Shaping a Minibinder Against Calpastatin

A tryptophan, the bulkiest of amino acids, sits in a helix at the site we are targeting on calpastatin from Lachnospiraceae. Methionines, tyrosines, serines, a histidine and acidic residues keep it company.

The target sequence, possibly one domain of the protein: MEADAMSGLQRFTDAQKMDFDTALAEIRNGRKESHWMWYIFPQLCGLGFSSMSEYYGIKDLKEAEDFLNDPYLGGNLRTISRALLELKTDDPHQVFGSPDDLKLLSCMTLFEAAEGRGGVFTKVIEKYYKGRRDQKTEKMLGRG

The starting minibinder, 88 residues long: GPLTRSEKVEVVPLYMFILQIVTELIEEAEEELRRDPSDEDRRRVEELKRMKRRIQDRFQEMERRGASFEEIMRRLREMLEEVEREGQ

Every structure and binding effect described here is calculated, not measured. The binder meets the target with two helices. Each design makes replacements in the binder and is compared with the working design, the best one so far.

1. What do L19A and K52R do? The binder's Leu19, in helix 1, rests on target Met18, and its Lys52, in helix 2, forms a salt bridge with target Asp19. Result: Predicted binding is reduced. Alanine still reaches Met18, but with less surface to offer, and arginine loses the bridge despite keeping the charge. Either could be responsible.

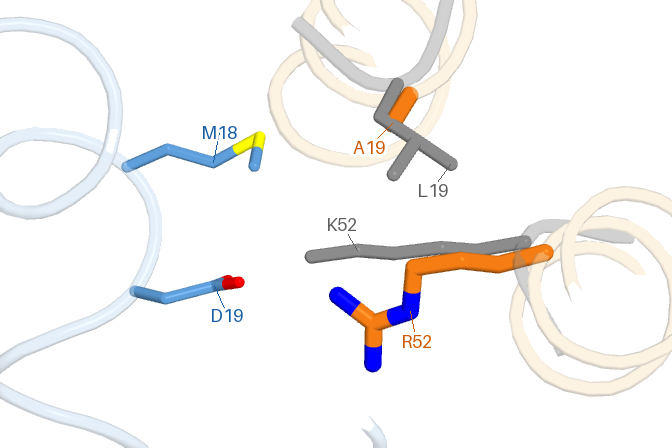
K52R and L19A near Met18 and Asp19, with old side chains gray, new ones orange and target residues blue. Only one of the repeated predictions is pictured each time, with dashes for its possible hydrogen bonds; only those that persist from model to model count as bonds in the text.

2. How about L19I with E63K? Leu19 touches target Met18, while Glu63, in binder helix 2, hydrogen-bonds to the side chain and backbone of target Ser51. Result: The design is far less likely to bind, by the model, and no reliable pose emerges. Lysine cannot accept hydrogen bonds as glutamate does, though isoleucine's branching may also matter.

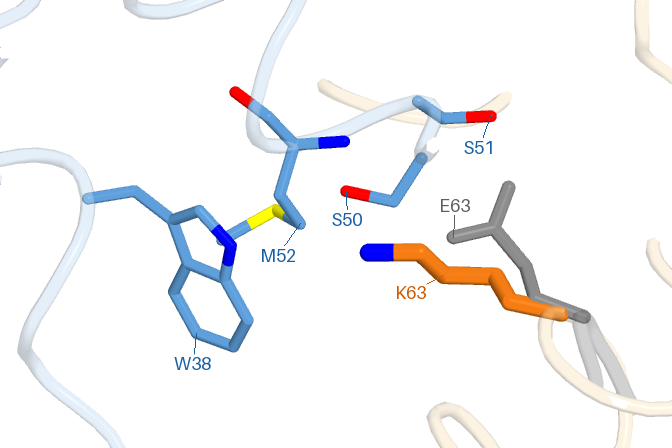
E63K overlaid on the earlier pose, near target Trp38, Ser51 and Met52.

3. What follows from R5I, V12K and E63N? In helix 1, Arg5 grazes target Glu54, and Val12 nestles against target Ser51, Met52 and Tyr55. Glu63 bonds to Ser51. Result: Predicted binding is sharply reduced, with the binder's placement uncertain. A long, charged lysine plausibly suits valine's largely nonpolar niche poorly.

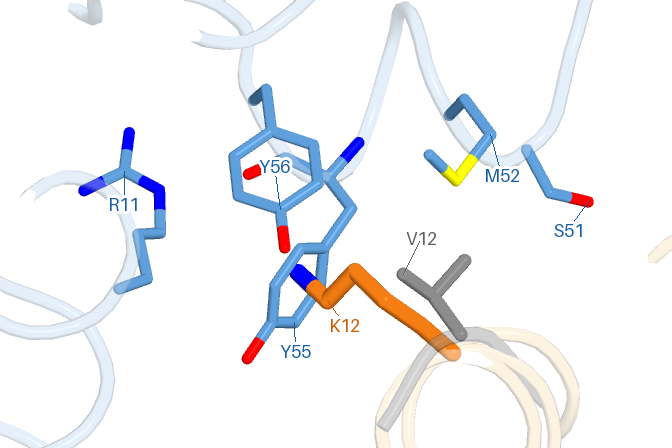
V12K overlaid on the earlier pose, near target Ser51, Met52 and Tyr55.

4. What about V9H and Q60M? Val9, in helix 1, has no lasting target contact, and Gln60, in helix 2, hydrogen-bonds to target His35. Result: The pair is expected to enhance affinity and enters the working design. His9 lies against target Tyr55 and Met60 against target Trp38. Covering more aromatic surface probably outweighs the lost hydrogen bond.

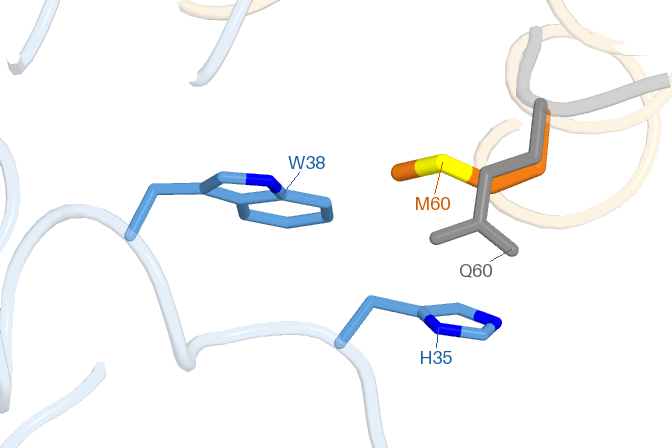
Q60M beside target His35 and Trp38.

5. How do K8M, M16W and L19M fare? Along helix 1, Lys8 pairs with target Glu54 and bonds to the Phe49 backbone. Met16 touches target Ala15, Tyr39 and Tyr56, and Leu19 touches Met18. Result: The set is computed to be strongly unfavorable. Met8 meets target Met52 and Tyr55, and Trp16 bonds to Tyr56, but Met19 hardly reaches Met18. The binder shifts, drawing Val12 off Ser51 and Met52, perhaps to accommodate the tryptophan.

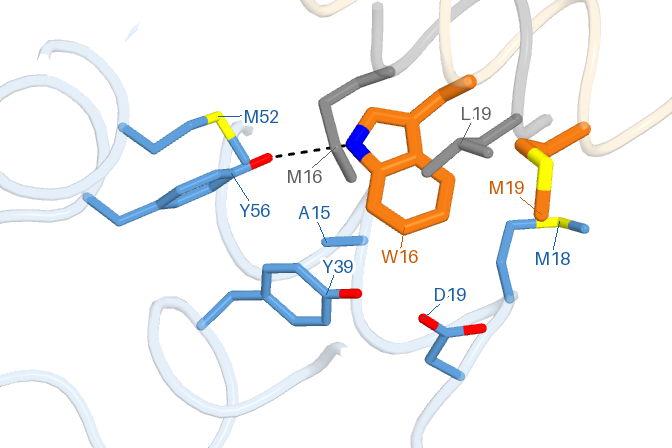
M16W and L19M among target Ala15, Met18, Tyr39 and Tyr56.

6. What happens with K8M and P13R? Lys8 has its links to target Glu54 and Phe49, and Pro13, also in helix 1, leans on target Tyr55. Result: Predicted binding is essentially unchanged, so the working design stands. Met8 lies against Ser51 and Glu54, and Arg13 keeps the Tyr55 contact. Lysine's polar links appear dispensable, unless arginine is compensating.

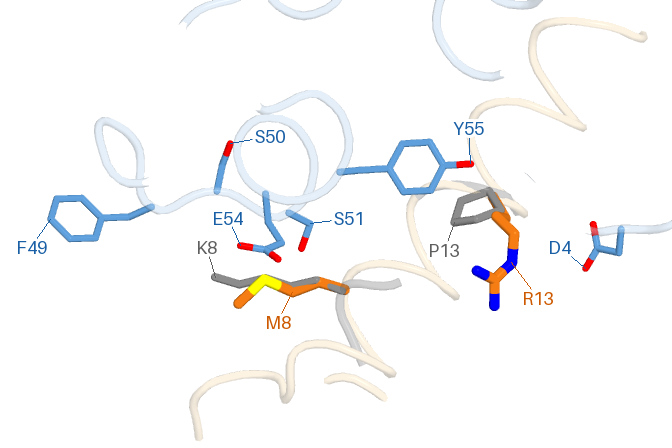
K8M and P13R near target Ser51, Glu54 and Tyr55.

7. What comes of V12L, Q56M and M60F? Val12 sits against target Ser51, Met52 and Tyr55. On helix 2, Gln56 touches target His35 and Met60 touches Trp38. Result: The model finds binding much less likely and settles on no convincing pose. Extra bulk at binder position 12 or 60 may crowd the interface.

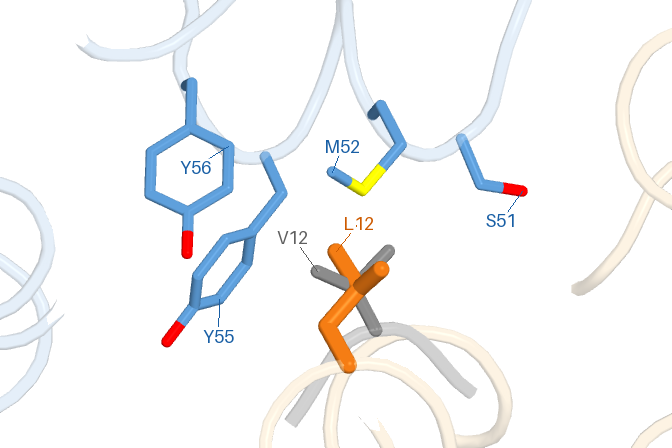
V12L beside target Ser51, Met52, Tyr55 and Tyr56.

8. Do D57H and F59L matter? In helix 2, Asp57 hydrogen-bonds to target His35, and Phe59 presses on target Met52. Result: These replacements are expected to reduce affinity. His57 touches His35 without the bond, and Leu59 still meets Met52. An acid may be the better partner for histidine, and an aromatic ring for methionine's sulfur.

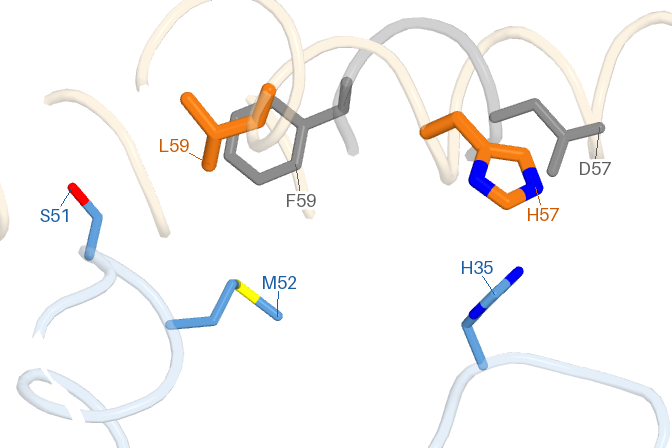
F59L and D57H near target His35 and Met52.

9. What do Y15F, D57N and E63M bring? The binder's Tyr15, in helix 1, contacts target Met52, while Asp57 and Glu63 bond to target His35 and Ser51, respectively. Result: Predicted binding falls steeply. Phe15 retains its contact, but Asn57 and Met63 only skim their partners. Losing both sets of hydrogen bonds is a plausible cause.

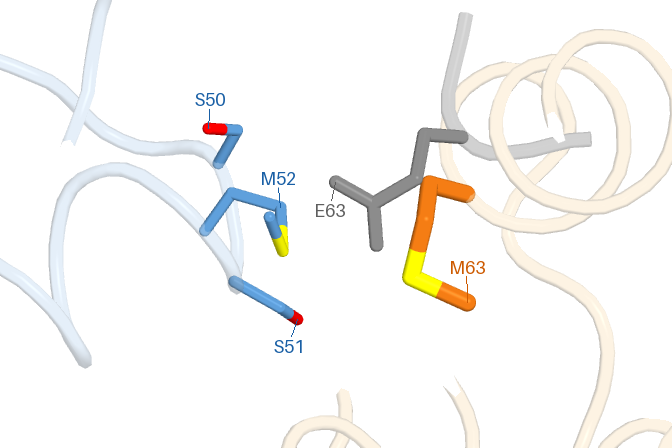
E63M beside target Ser50, Ser51 and Met52.

10. How does L3G with L19F turn out? Leu3, in the binder's opening loop, brushes target Ser51, and Leu19 rests on target Met18. Result: The combination is computed to be highly unfavorable. Gly3 makes no stable contact. Phe19 spreads across target Met18 and Asp19, and the salt bridge from binder Lys52 disappears, possibly crowded out by the ring.

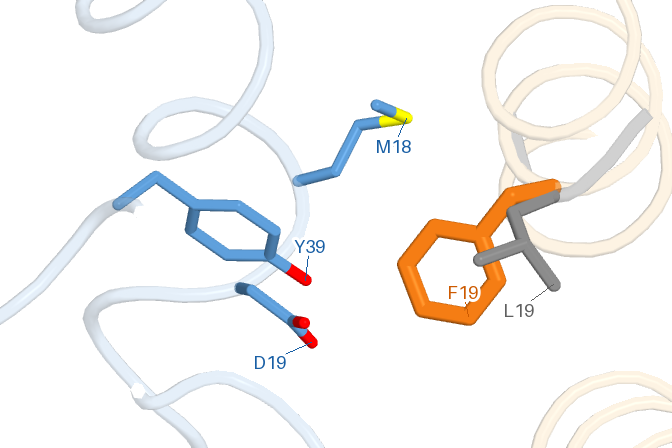
L19F near target Met18, Asp19 and Tyr39.

11. What about K8E and M16Y? Lys8 pairs with target Glu54, and Met16 fits among target Ala15, Tyr39 and Tyr56. Result: Predicted binding is greatly reduced, and the pose is in doubt. Glu8 could repel Glu54, while tyrosine, like tryptophan earlier, may be too bulky for binder position 16.

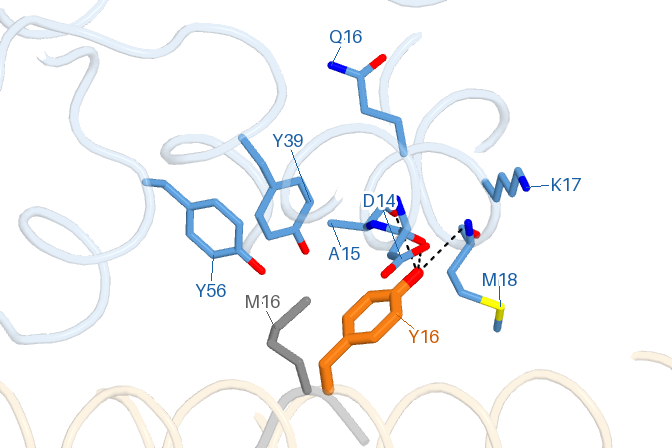
M16Y near target Ala15, Met18, Tyr39 and Tyr56.

12. What is the effect of Q20F, T23N and R53L? In helix 1, Gln20 grazes target Met18 and Thr23 rests on it. Arg53, in helix 2, has no persistent partner here. Result: Predicted binding is improved, and all three join the working design. Phe20 covers target Asp14, Ala15 and Met18, Asn23 stays on Met18, and Leu53 skims His35. Added packing may help, though no single replacement can be credited.

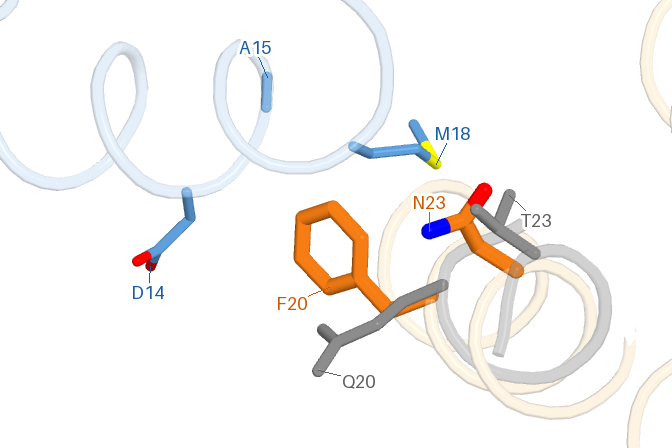
Q20F and T23N beside target Asp14, Ala15 and Met18.

13. Where do V12M, L53T and E63H lead? Val12 contacts target Ser51, Met52 and Tyr55, Leu53 brushes His35, and Glu63 touches Ser50 and bonds to Ser51. Result: The model rates binding far less likely and gives no dependable pose. A longer side chain at binder position 12 is again a suspect, though never tested alone.

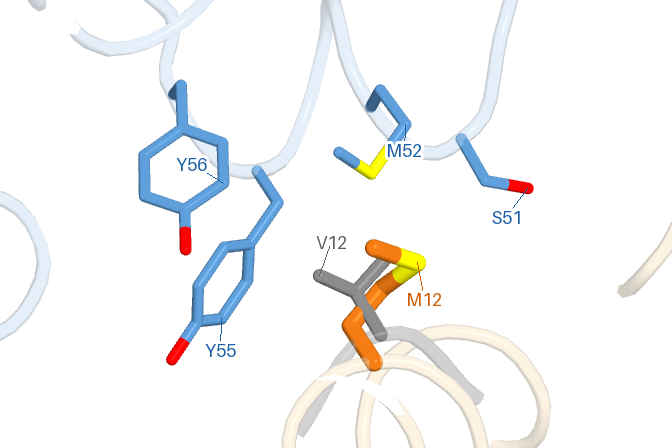
V12M near target Ser51, Met52, Tyr55 and Tyr56.

14. What happens when K8M accompanies D57E? Lys8 bonds to the target's Phe49 backbone and touches Ser51 and Glu54. Asp57 bonds to target His35. Result: The pair is computed to be favorable and is carried into the working design. Met8 lies across Ser51, Met52 and Tyr55, and Glu57 preserves the His35 bond. Val12 trades Ser51 and Met52 for Tyr56, while binder Leu3 and Asn23 gain bonds to the backbones of Ser51 and Met18. Given K8M's mixed history, the benefit probably depends on its companions.

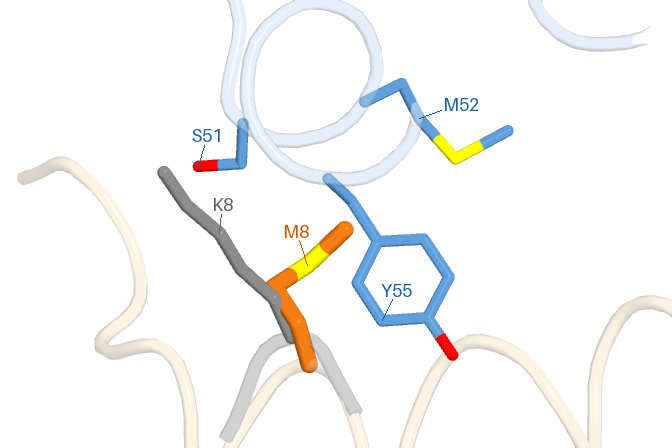
K8M near target Ser51, Met52 and Tyr55, with the old binder overlaid on the new pose.

15. How do L3A and E63F perform? Leu3's backbone bonds to target Ser51, and Glu63 now bonds to the backbones of target Ser51 and Met52. Result: They are expected to reduce affinity markedly. Ala3 keeps its bond, but Phe63 only packs against those two residues, and binder Val12 and Met16 lose target Tyr56. The rigid ring may disturb how the helices sit.

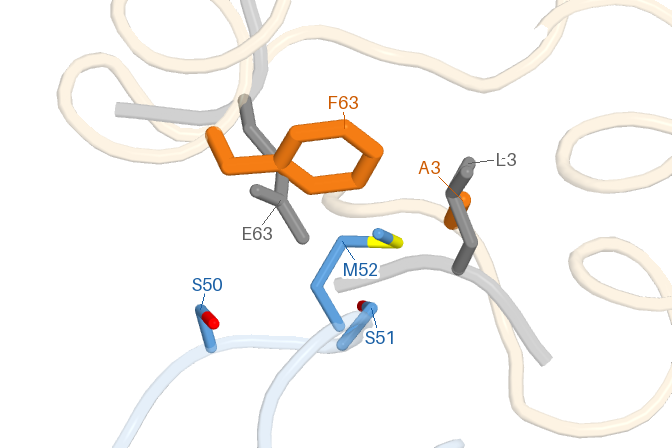
E63F and L3A near target Ser50, Ser51 and Met52.

16. What do L3M, L53M and F59I change? Leu3 bonds to target Ser51, Leu53 now touches Ser34, and Phe59 presses on Met52. Result: By the model, this design is less likely to bind. Met3 adds packing on Ser51, and Met53 spans target Glu33 to His35, but Ile59 loses Met52. That loss may outweigh the gains.

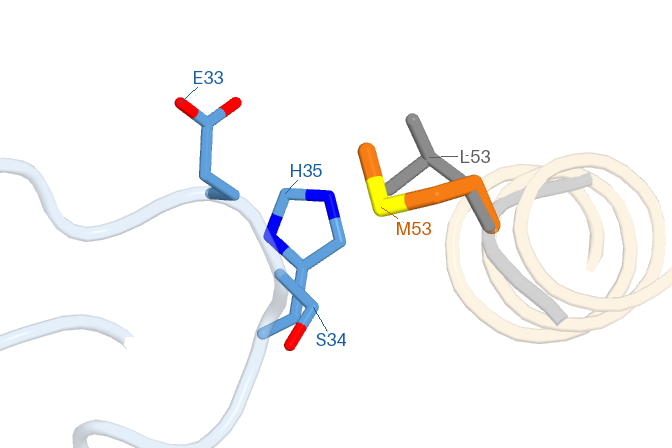
L53M beside target Glu33, Ser34 and His35.

17. What of L3V and F20V? Leu3 has its backbone bond to target Ser51, while Phe20 by now only grazes target Met18. Result: Predicted binding declines. Both valines make only glancing contacts, and hydrogen bonds to target Ser51, Asp19 and His35 disappear. The binder may settle differently, since the last two came from the unchanged Asn23 and Glu57.

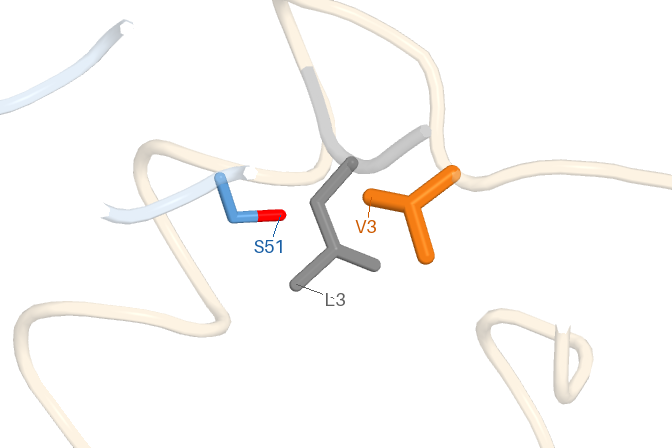
L3V beside target Ser51.

18. How does L3Q with E63L compare? Leu3 bonds to target Ser51, and Glu63 to the Ser51 and Met52 backbones. Result: Predicted binding holds about level, and the working design stays. Gln3 bonds to and packs against Ser51, while Leu63 rests on Met52. These contacts may offset glutamate's lost bonds, so the acid is not indispensable.

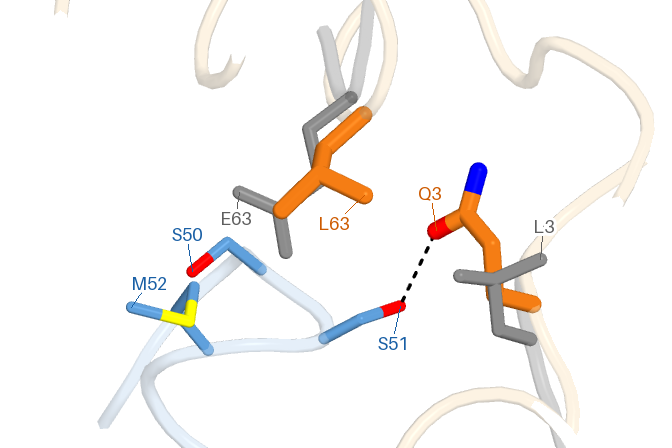
E63L and L3Q near target Ser50, Ser51 and Met52.

19. What do P2R and K52Q do? Pro2, in the opening loop, brushes target Ser51, and binder Lys52 pairs with target Asp19. Result: A large loss of affinity is predicted. Arg2 gains a salt bridge to target Glu54 and a bond to the Phe49 backbone, but Gln52 loses Asp19, as does binder Asn23. The new links apparently cannot make up for those to Asp19.

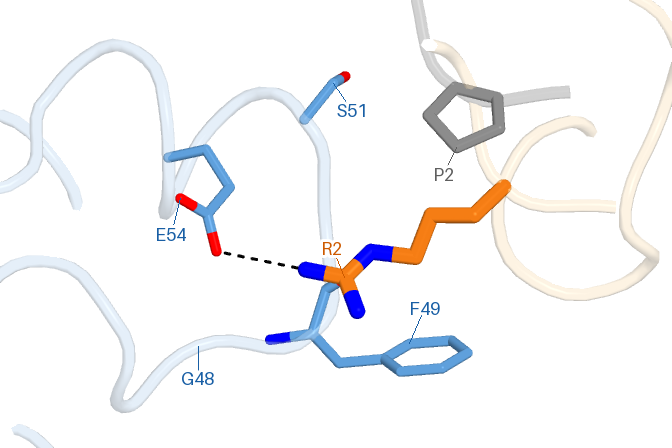
P2R near target Phe49, Ser51 and Glu54.

Design 14 is the best overall, with a confidently modelled interface and predicted binding much improved over the start. It carries K8M, V9H, Q20F, T23N, R53L, D57E and Q60M.

Its sequence: GPLTRSEMHEVVPLYMFILFIVNELIEEAEEELRRDPSDEDRRRVEELKRMKLRIQERFMEMERRGASFEEIMRRLREMLEEVEREGQ

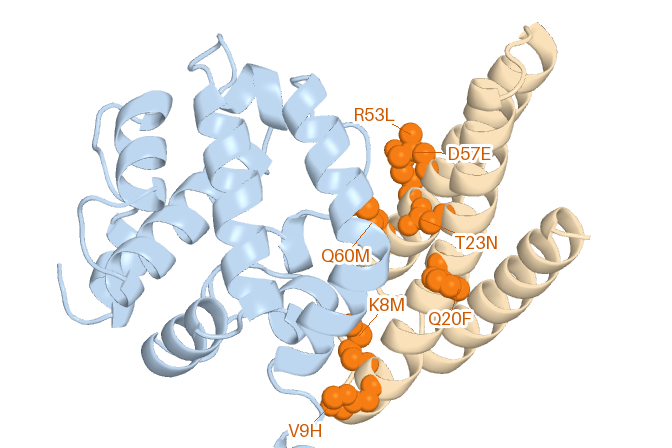
The final complex, with the target pale blue, the binder pale orange and side chains that differ from the start as orange spheres.

So what does this target want? Replacements always come in groups, so lessons about single positions are inferences. The predictions favor covering its methionines and aromatic rings with well-fitted side chains. On binder helix 1, that means Met8 and His9 against target Tyr55, a compact Val12 by Tyr55 and Tyr56, a flexible Met16 among Ala15, Tyr39 and Tyr56, and Leu19 on Met18. On helix 2, it means an aromatic Phe59 on target Met52 and Met60 on Trp38.

They also favor polar anchors: binder Lys52 and Asn23 at target Asp19, and an acid at binder position 57 facing His35. Glutamate at position 63 suits the target's Ser51 and Met52 backbones, although leucine is tolerated alongside Gln3.

The model argues against longer side chains at binder position 12, aromatic rings at 16, and replacing Leu19, Lys52 or Phe59. New contacts tend not to pay when they come at the cost of these.